The target is a pyridoxamine 5'-phosphate oxidase N-terminal domain-containing protein from Candidatus Wolfebacteria.

Target sequence: MNLTEKQKELLNRRKVVALATASKDADPQVTFVEINLVEDDDLVFTDNQMTTARNNILENGKVVLMAFEQDYGYCLKLFGTAQYHTGGERFEYVKHLADNEGFSPRAAVVITIEHVIEFS

Starting nanobody, numbered sequentially along the chain: QVQLVESGGGLVQPGGSLRLSCVDSRSSFGLYYRNWYRQAPGKERELVAALKPSGETAYADSVKGRFTISRDNAKNTVYLQMRDLKPEDTAVYYCNLREVNSGPSGPWGQGTQVTVSS

The predicted pose of the binder on its target:
């Protein structure tokens, strides 16, 4: 599913977003992540030090991201499937980001977007 | 004119502690990395501690377990808590704000001198 230009613009501006994951037993987890790349149909962030979210992603991959304007006048919920990459192009990309200077990335997390809810 | 102001340095004995402060007059906490660097005489400036907008932290191997970076958003201040100081920690310490997807930018401040000697 392709993101609109308006949706991509918000995601590029609101880099730090909430990531929701759950175990297969529906134990929920929410944490903040930093979006490193916005493409037409996927997003990328880095796993440097994730714990429960990493375990949930490896177990079932179901995720929700939430981003919003500072005034809450435009909000997105993004539903997708996360893939955990410890090698390949996306991993090499995050390893060499200036945003990761001083960090030791373990993986690139790639979210394939399945559907989006907008509200304002 | 925006300016970063480092403070809290001084002369301390080995094993001592200091807390460095960096006051930033800007209020853009979500979009900037807040990093501490240091430079000893005749050496290159090195990254000591990094704080991502997400809250993640990283440290140089030489200071892990002894230094802690933190921030106080209400005061626009970033801190470097240094414990168990060693003579090799002697340097001028600098803070720098870095925008997402770029290297260190803007002019470096004067820094704050930390001297660890017996």
């Amino acid at each position: 599913m392709n993101l609109t230009e308006k949706q991509k613009e918000l995601l590029n501006r609101r880099k730090v977003v909430a990531l929701a994951t759950a175990s297969k037993d529906a134990d929920p987890q929410v944490t903040f992540v930093e979006i490193n790349l916005v493409e037409d149909d996927d997003l990328v962030f880095t796993d440097n030090q994730m714990t429960t979210a990493r375990n949930n992603i490896l177990e079932n991959g179901k995720v929700v991201l939430m981003a919003f304007e500072q005034d809450y006048g435009y909000c997105l919920k993004l539903f997708g499937t996360a893939q955990y990459h410890t090698g390949g192009e996306r991993f090499e990309y995050v390893k060499h980001l200036a945003d990761n200077e001083g960090f030791s990335p373990r993986a690139a997390v790639v979210i394939t977007i399945e559907h989006v809810i907008e509200f304002s | 004119q925006v300016q970063l102001v480092e403070s809290g340095g001084g002369l301390v004995q080995p094993g001592g502690s200091l807390r460095l402060s960096c006051v930033d007059s800007r209020s853009s906490f979500g979009l900037y990395y807040r990093n501490w660097y240091r430079q000893a005489p005749g050496k290159e400036r090195e990254l000591v501690a990094a704080l991502k907008p997400s809250g993640e932290t990283a440290y140089a191997d030489s200071v892990k377990g002894r230094f802690t970076i933190s921030r106080d958003n209400a005061k626009n201040t970033v801190y470097l808590q240094m414990r168990d100081l060693k003579p090799e920690d002697t340097a001028v310490y600098y803070c720098n704000l870095r925008e997402v997807n770029s290297g260190p930018s803007g002019p470096w401040g004067q820094g704050t001198q930390v001297t660890v000697s017996s």

All structures and outcomes here are computed predictions, not measurements.

Weaker or stronger: the binder with Tyr33→His and Arg98→Ser? Neither, as predicted, so the starting design remains the running best. In CDR1, histidine keeps tyrosine's hydrogen bond to target Glu34 but loses the one to the target's Asp99 backbone. In CDR3, serine gives up arginine's salt bridge with that aspartate. New contacts, including a hydrogen bond from binder Glu56 to target Asn48, may compensate.

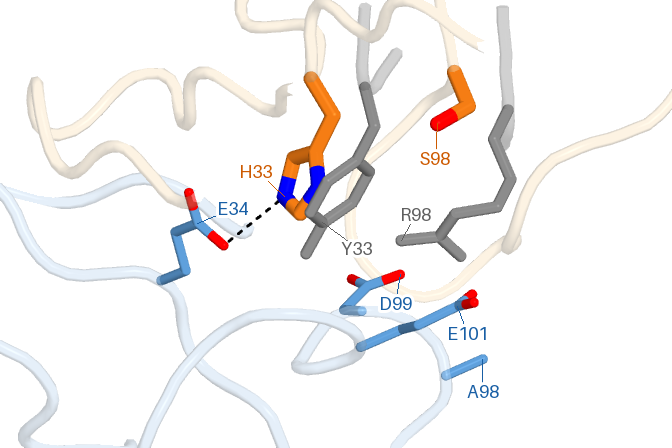
Tyr33→His and Arg98→Ser near target Glu34 and Asp99, with old side chains gray, new ones orange and target residues blue. The close-ups each come from a single predicted structure, whose polar contacts are dashed; the description keeps to bonds found in a majority of the models.

Before Gly30→Ser and Ala58→Val go on the order sheet, do they hurt binding? Yes, predicted binding suffers, and both are dropped. Originally, Gly30 in CDR1 only grazes target Val16, while Ala58 in CDR2 rests against target Gly102 and Phe103. Branched valine may crowd that loop, but the variant cannot be placed reliably on the target, so the cause is uncertain.

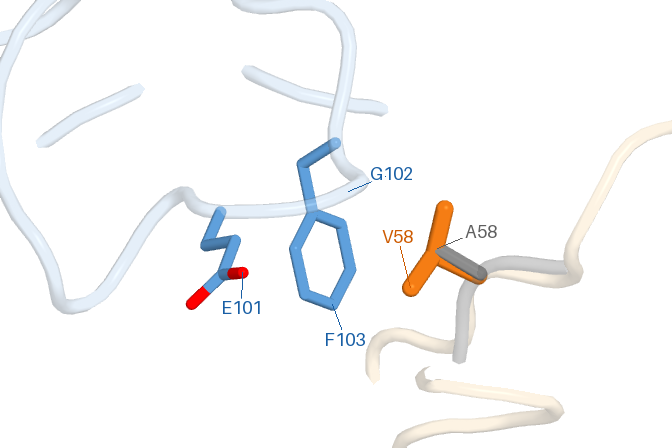
Ala58→Val beside target Gly102 and Phe103.

Is it true that Tyr33→Lys and Val100→Ile would leave binding unaffected? No, predicted binding rises, and this becomes the running best. Lysine trades tyrosine's hydrogen bond to target Glu34 for one to the target's Glu101 backbone, keeping the bond to the neighboring Asp99 backbone. Its positive charge plausibly suits this acidic patch. In CDR3, isoleucine extends valine's packing from target Lys15 to Glu34 and Asp99, and adds a backbone hydrogen bond to Lys15. Either change could be responsible.

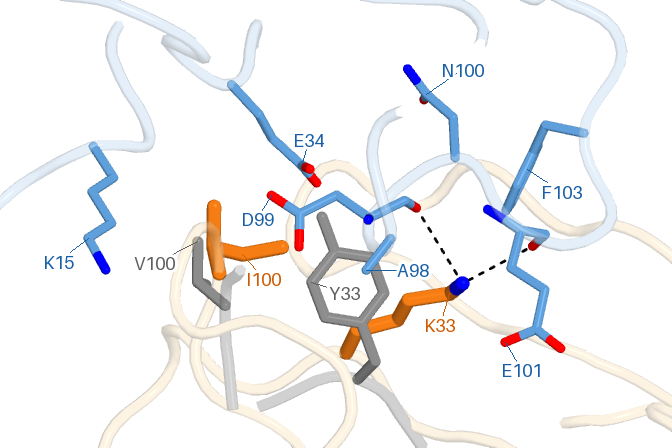
Tyr33→Lys and Val100→Ile among target Lys15, Glu34, Asp99 and Glu101.

Weaker or stronger: the binder with Ala50→Met and Pro53→Gly? Much weaker, by prediction, so the running best stands. These CDR2 positions normally pack against the target, alanine on Phe103 and proline on Glu34. Methionine may need too much room, and glycine may loosen the loop, but no trustworthy bound arrangement emerges to settle it.

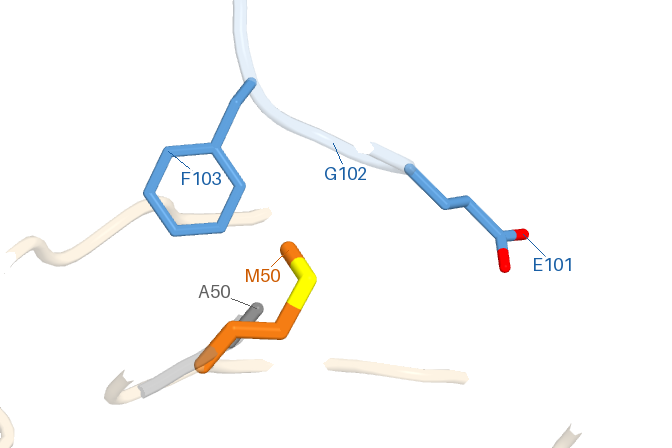
Ala50→Met beside target Phe103.

Would Lys33→Val and Pro104→Phe hurt binding? Yes, modelled binding drops, and neither is kept. Valine still touches target Asp99, but has no amino group to replace lysine's hydrogen bonds to the target backbone, a likely cost. In CDR3, proline only brushes target Ala98, and phenylalanine finds no lasting partner.

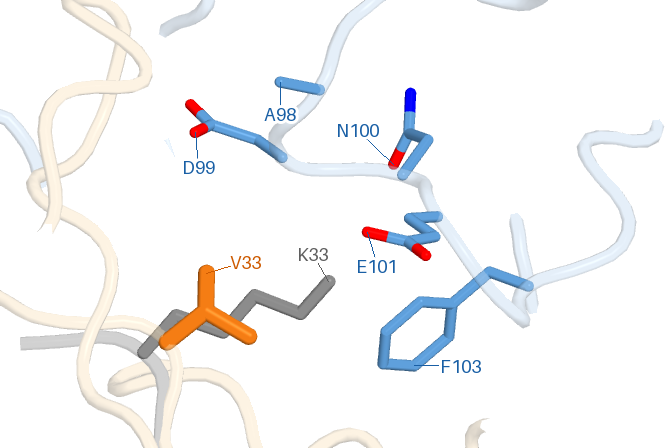
Lys33→Val near target Asp99 and Glu101.

Would Pro53→His and Asn101→Ser leave binding unaffected? No, predicted binding falls sharply, and the pair is discarded. Histidine packs against target Val16 and makes a backbone hydrogen bond to target Glu34, but neighboring binder Ser54 loses its side-chain bond to that glutamate. In CDR3, serine gives up asparagine's hydrogen bonds to target Ile35 and Asp99 and its packing on Asn36. Disturbing both loops at once may explain the size of the loss.

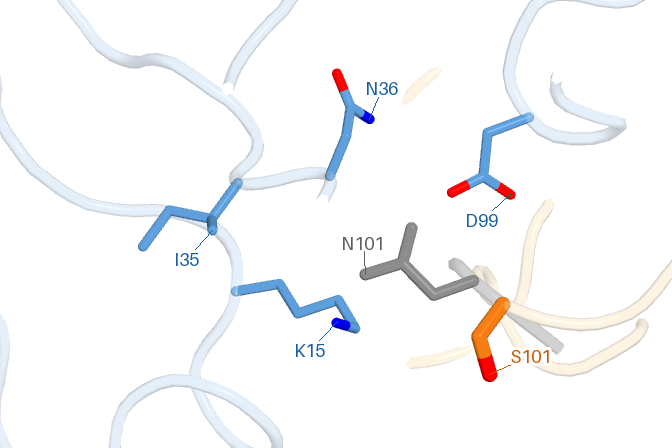
Asn101→Ser near target Ile35, Asn36 and Asp99.

Weaker or stronger: the binder with Thr57→Pro and Ser102→Asp? Weaker in the prediction, so both are set aside. Proline preserves CDR2's backbone hydrogen bond to target Gln49, although binder Ser54 loses its bonds to target Glu34. In CDR3, a serine that scarcely meets target Lys15 becomes a negative charge close to target Asp99. Repulsion probably contributes.

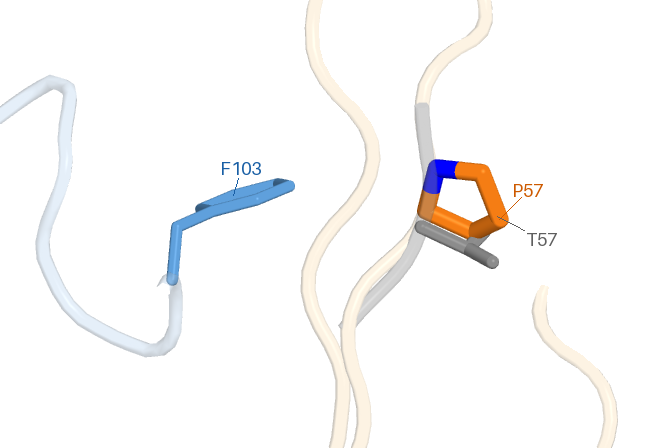
Thr57→Pro with target Phe103.

Before Ser54→Phe and Ala58→Ile are ordered, are they expected to hurt binding? Yes, badly, and the running best is unchanged. In CDR2, phenylalanine exchanges serine's hydrogen bonds to target Glu34 for packing on target Val16 and Phe32. Isoleucine still meets target Gly102 and Phe103, but binder Ala50 loses contact with Phe103. As with valine, extra bulk at binder position 58 may push the surfaces apart, though neither change is tested alone.

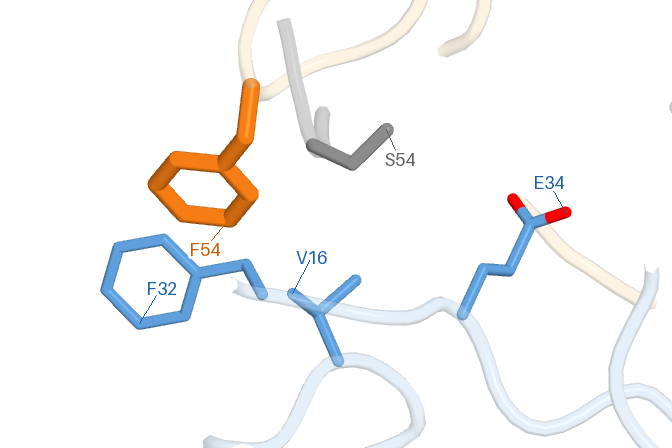
Ser54→Phe near target Val16, Phe32 and Glu34.

Is it true that Leu31→Glu and Ser54→Lys would make no difference? No, computed binding drops steeply, and both are rejected. Leu31 in CDR1 normally lies against target Val16, and Ser54 hydrogen-bonds to target Glu34. Charged groups may be costly beside that nonpolar valine, even with the glutamate nearby, but the variant's position on the target is too uncertain to tell.

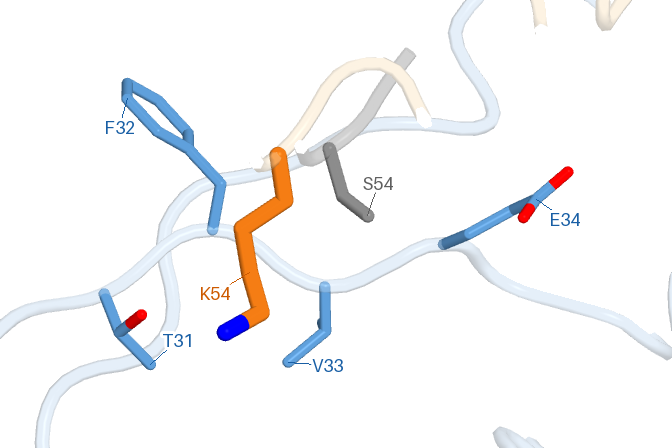
Ser54→Lys beside target Phe32, Val33 and Glu34.

Weaker or stronger: the binder with Leu31→Phe and Ala50→Val? Predicted to be much weaker, so neither carries forward. Phenylalanine keeps leucine's contact with target Val16 and adds target Arg14, while valine packs on target Phe103 as alanine does. These contacts do not explain the loss. Both enlargements of binder Ala50 accompany large drops, however, which suggests limited space.

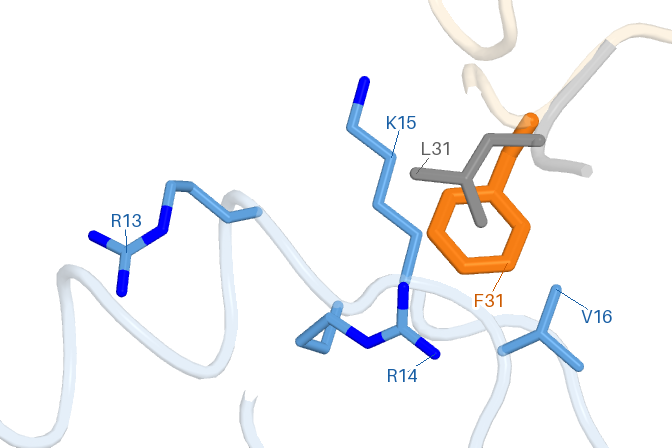
Leu31→Phe near target Arg14 and Val16.

Do Ile100→His and Pro104→Val hurt binding? No, the predicted effect is essentially neutral, and the running best stays. Histidine retains isoleucine's packing on target Lys15 and Glu34, and adds hydrogen bonds to the target's Glu34, Asp99 and Ile35 backbone. Valine loses proline's faint contact with target Ala98. The added bonds may only repay the cost of taking polar groups out of water.

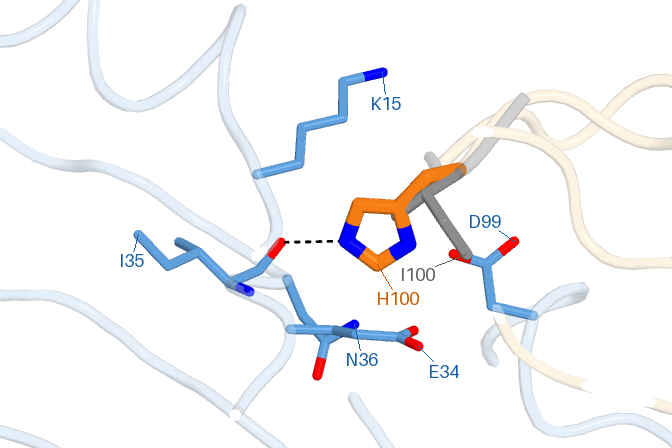
Ile100→His among target Lys15, Glu34, Ile35 and Asp99.

Would Ser54→Leu and Gly103→Pro leave binding unaffected? No, modelled binding improves, and both join the running best. Leucine gives up serine's hydrogen bonds to target Glu34 but packs across target Val16, Phe32, Val33 and Glu34. Covering this largely nonpolar strand surface may be worth more than those bonds. Proline has no persistent contact where glycine skims target Ala98, but could stiffen CDR3, where binder Glu99 gains a salt bridge with target Lys15.

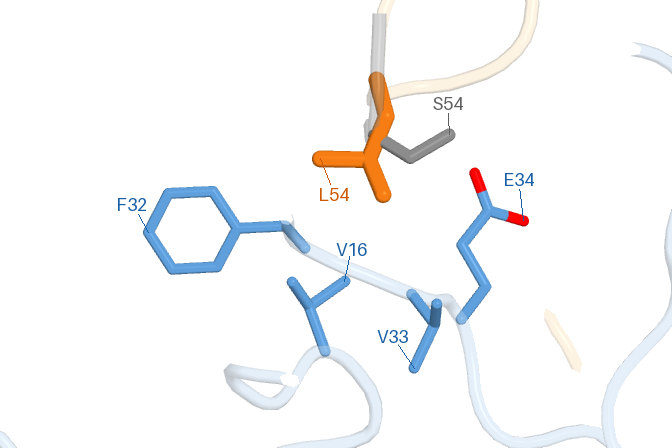
Ser54→Leu against target Val16, Phe32, Val33 and Glu34.

Weaker or stronger: the binder with Lys33→Tyr and Ile100→Val? Far weaker, as predicted, so lysine and isoleucine stay. Tyrosine hydrogen-bonds to target Glu34 and Asp99, replacing lysine's bonds to the target backbone at Ala98, Asp99 and Glu101. Valine hardly reaches target Lys15, and the nearby salt bridge disappears. This reversal of the third round confirms the pair's value without separating its members.

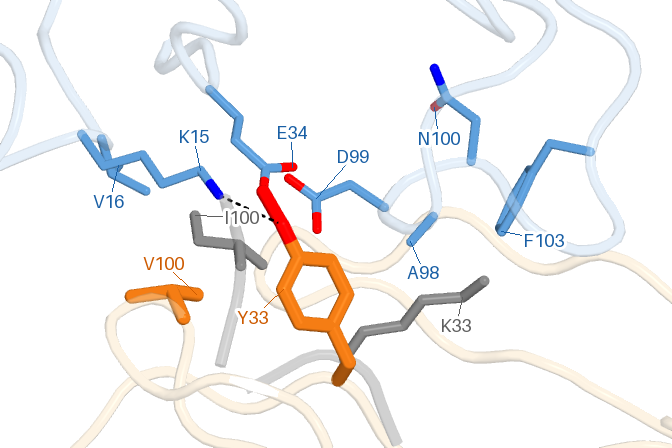
Lys33→Tyr and Ile100→Val near target Lys15, Glu34 and Asp99.

Before Phe29→Ser and Asn101→Gly go on the order sheet, do they hurt binding? No, predicted binding is about the same, and the running best is retained. Position 29 in CDR1 has no regular target contact with either residue. Glycine loses asparagine's hydrogen bond to the target's Ile35 backbone but keeps the backbone bond to target Asp99. The asparagine side chain therefore seems dispensable here, so its loss alone may not explain the sixth round.

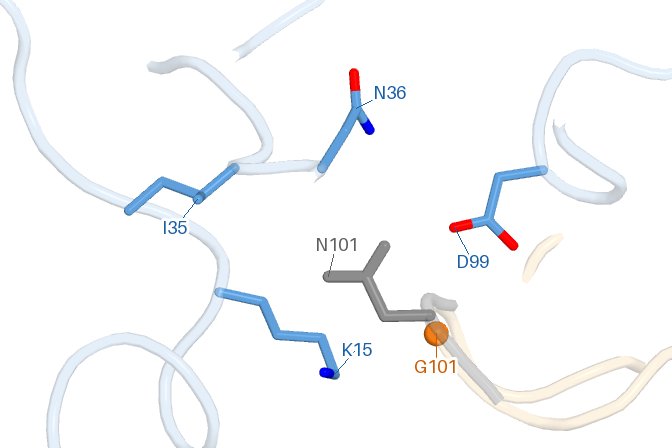
Asn101→Gly near target Ile35 and Asp99.

Is it true that Pro53→Tyr and Glu56→Gln would leave binding unaffected? Yes, essentially so in the prediction, and they are not adopted. Tyrosine packs on target Val16 instead of Glu34. Glutamine loses glutamate's hydrogen bonds to target Asn48 and Gln49 but still lies against Gln49 and Phe103. This suggests that packing matters more than charge at this CDR2 position.

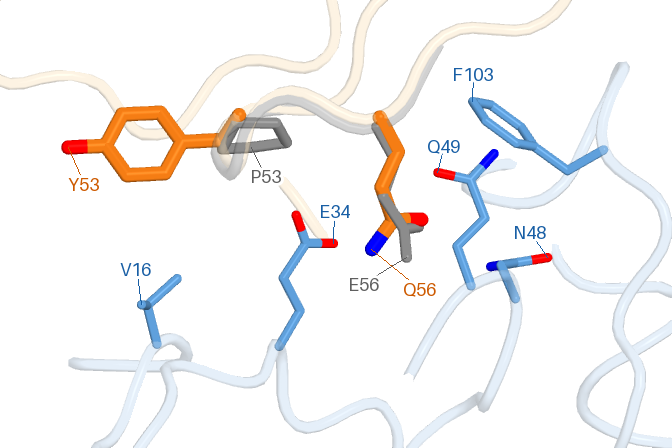
Pro53→Tyr and Glu56→Gln with target Val16, Glu34, Gln49 and Phe103.

Weaker or stronger: the binder with Thr57→Phe and Arg98→Trp? Stronger, by prediction, making this the running best. Phenylalanine simply keeps threonine's backbone hydrogen bond to target Gln49. Tryptophan replaces arginine's salt bridge to target Asp99 with a hydrogen bond, and packs on target Ala98, as binder Pro104 now does too. A broad ring with a hydrogen-bond donor plausibly suits this helix, though the credit cannot be divided between the changes.

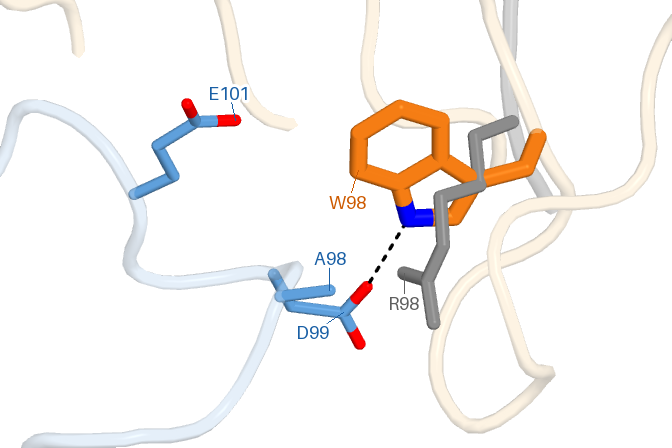
Arg98→Trp beside target Ala98 and Asp99.

Would Leu54→Asn and Glu56→Ser hurt binding? Yes, predicted binding suffers, and both are left out. Asparagine gains a backbone hydrogen bond to target Glu34 but loses leucine's packing on target Val16 and Val33. Short serine loses the bond to target Asn48 and only skims target Gln49 and Phe103. Reduced packing along CDR2 is the likely cost.

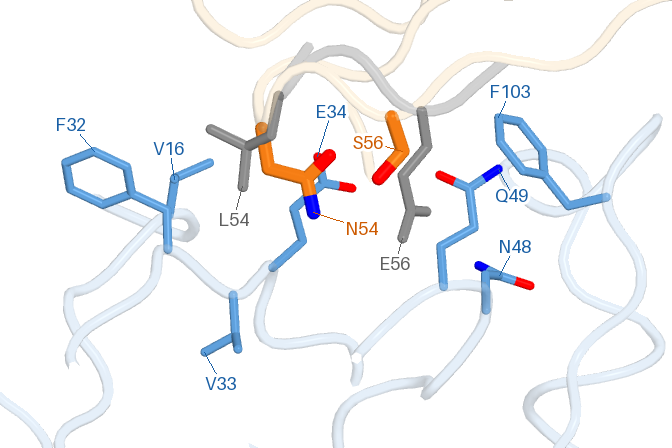
Leu54→Asn and Glu56→Ser near target Val16, Val33, Asn48, Gln49 and Phe103.

The overall best carries Tyr33→Lys, Ser54→Leu, Thr57→Phe, Arg98→Trp, Val100→Ile and Gly103→Pro. It is predicted to bind far better than the starting design, with a confidently modelled interface.

Final sequence: QVQLVESGGGLVQPGGSLRLSCVDSRSSFGLYKRNWYRQAPGKERELVAALKPLGEFAYADSVKGRFTISRDNAKNTVYLQMRDLKPEDTAVYYCNLWEINSPPSGPWGQGTQVTVSS

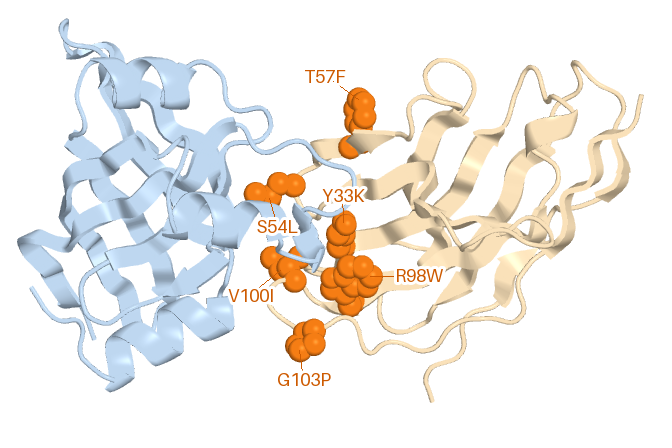
The final complex, with the target pale blue, the binder pale orange and side chains that differ from the start as orange spheres.

Along the target's stretch from Ala98 to Glu101, the predictions favor hydrogen-bond donors: binder Lys33 for the backbone, Trp98 for Asp99, and framework Tyr37 for Glu101. Binder Lys52, never varied, bonds to target Asn100 and forms a salt bridge with target Glu34. On the strands around target Val16 and Phe32, they favor leucines at binder positions 31 and 54. Between target Lys15, Glu34 and Asp99, isoleucine or histidine serves at binder position 100. Against target Phe103, they favor small alanines at binder positions 50 and 58, and a side chain as long as glutamate or glutamine at 56.

Because the changes come in pairs, these preferences are inferences. The predictions discourage enlarging those alanines, adding negative charge near target Asp99, placing charges beside target Val16, and trading broad packing for an extra hydrogen bond.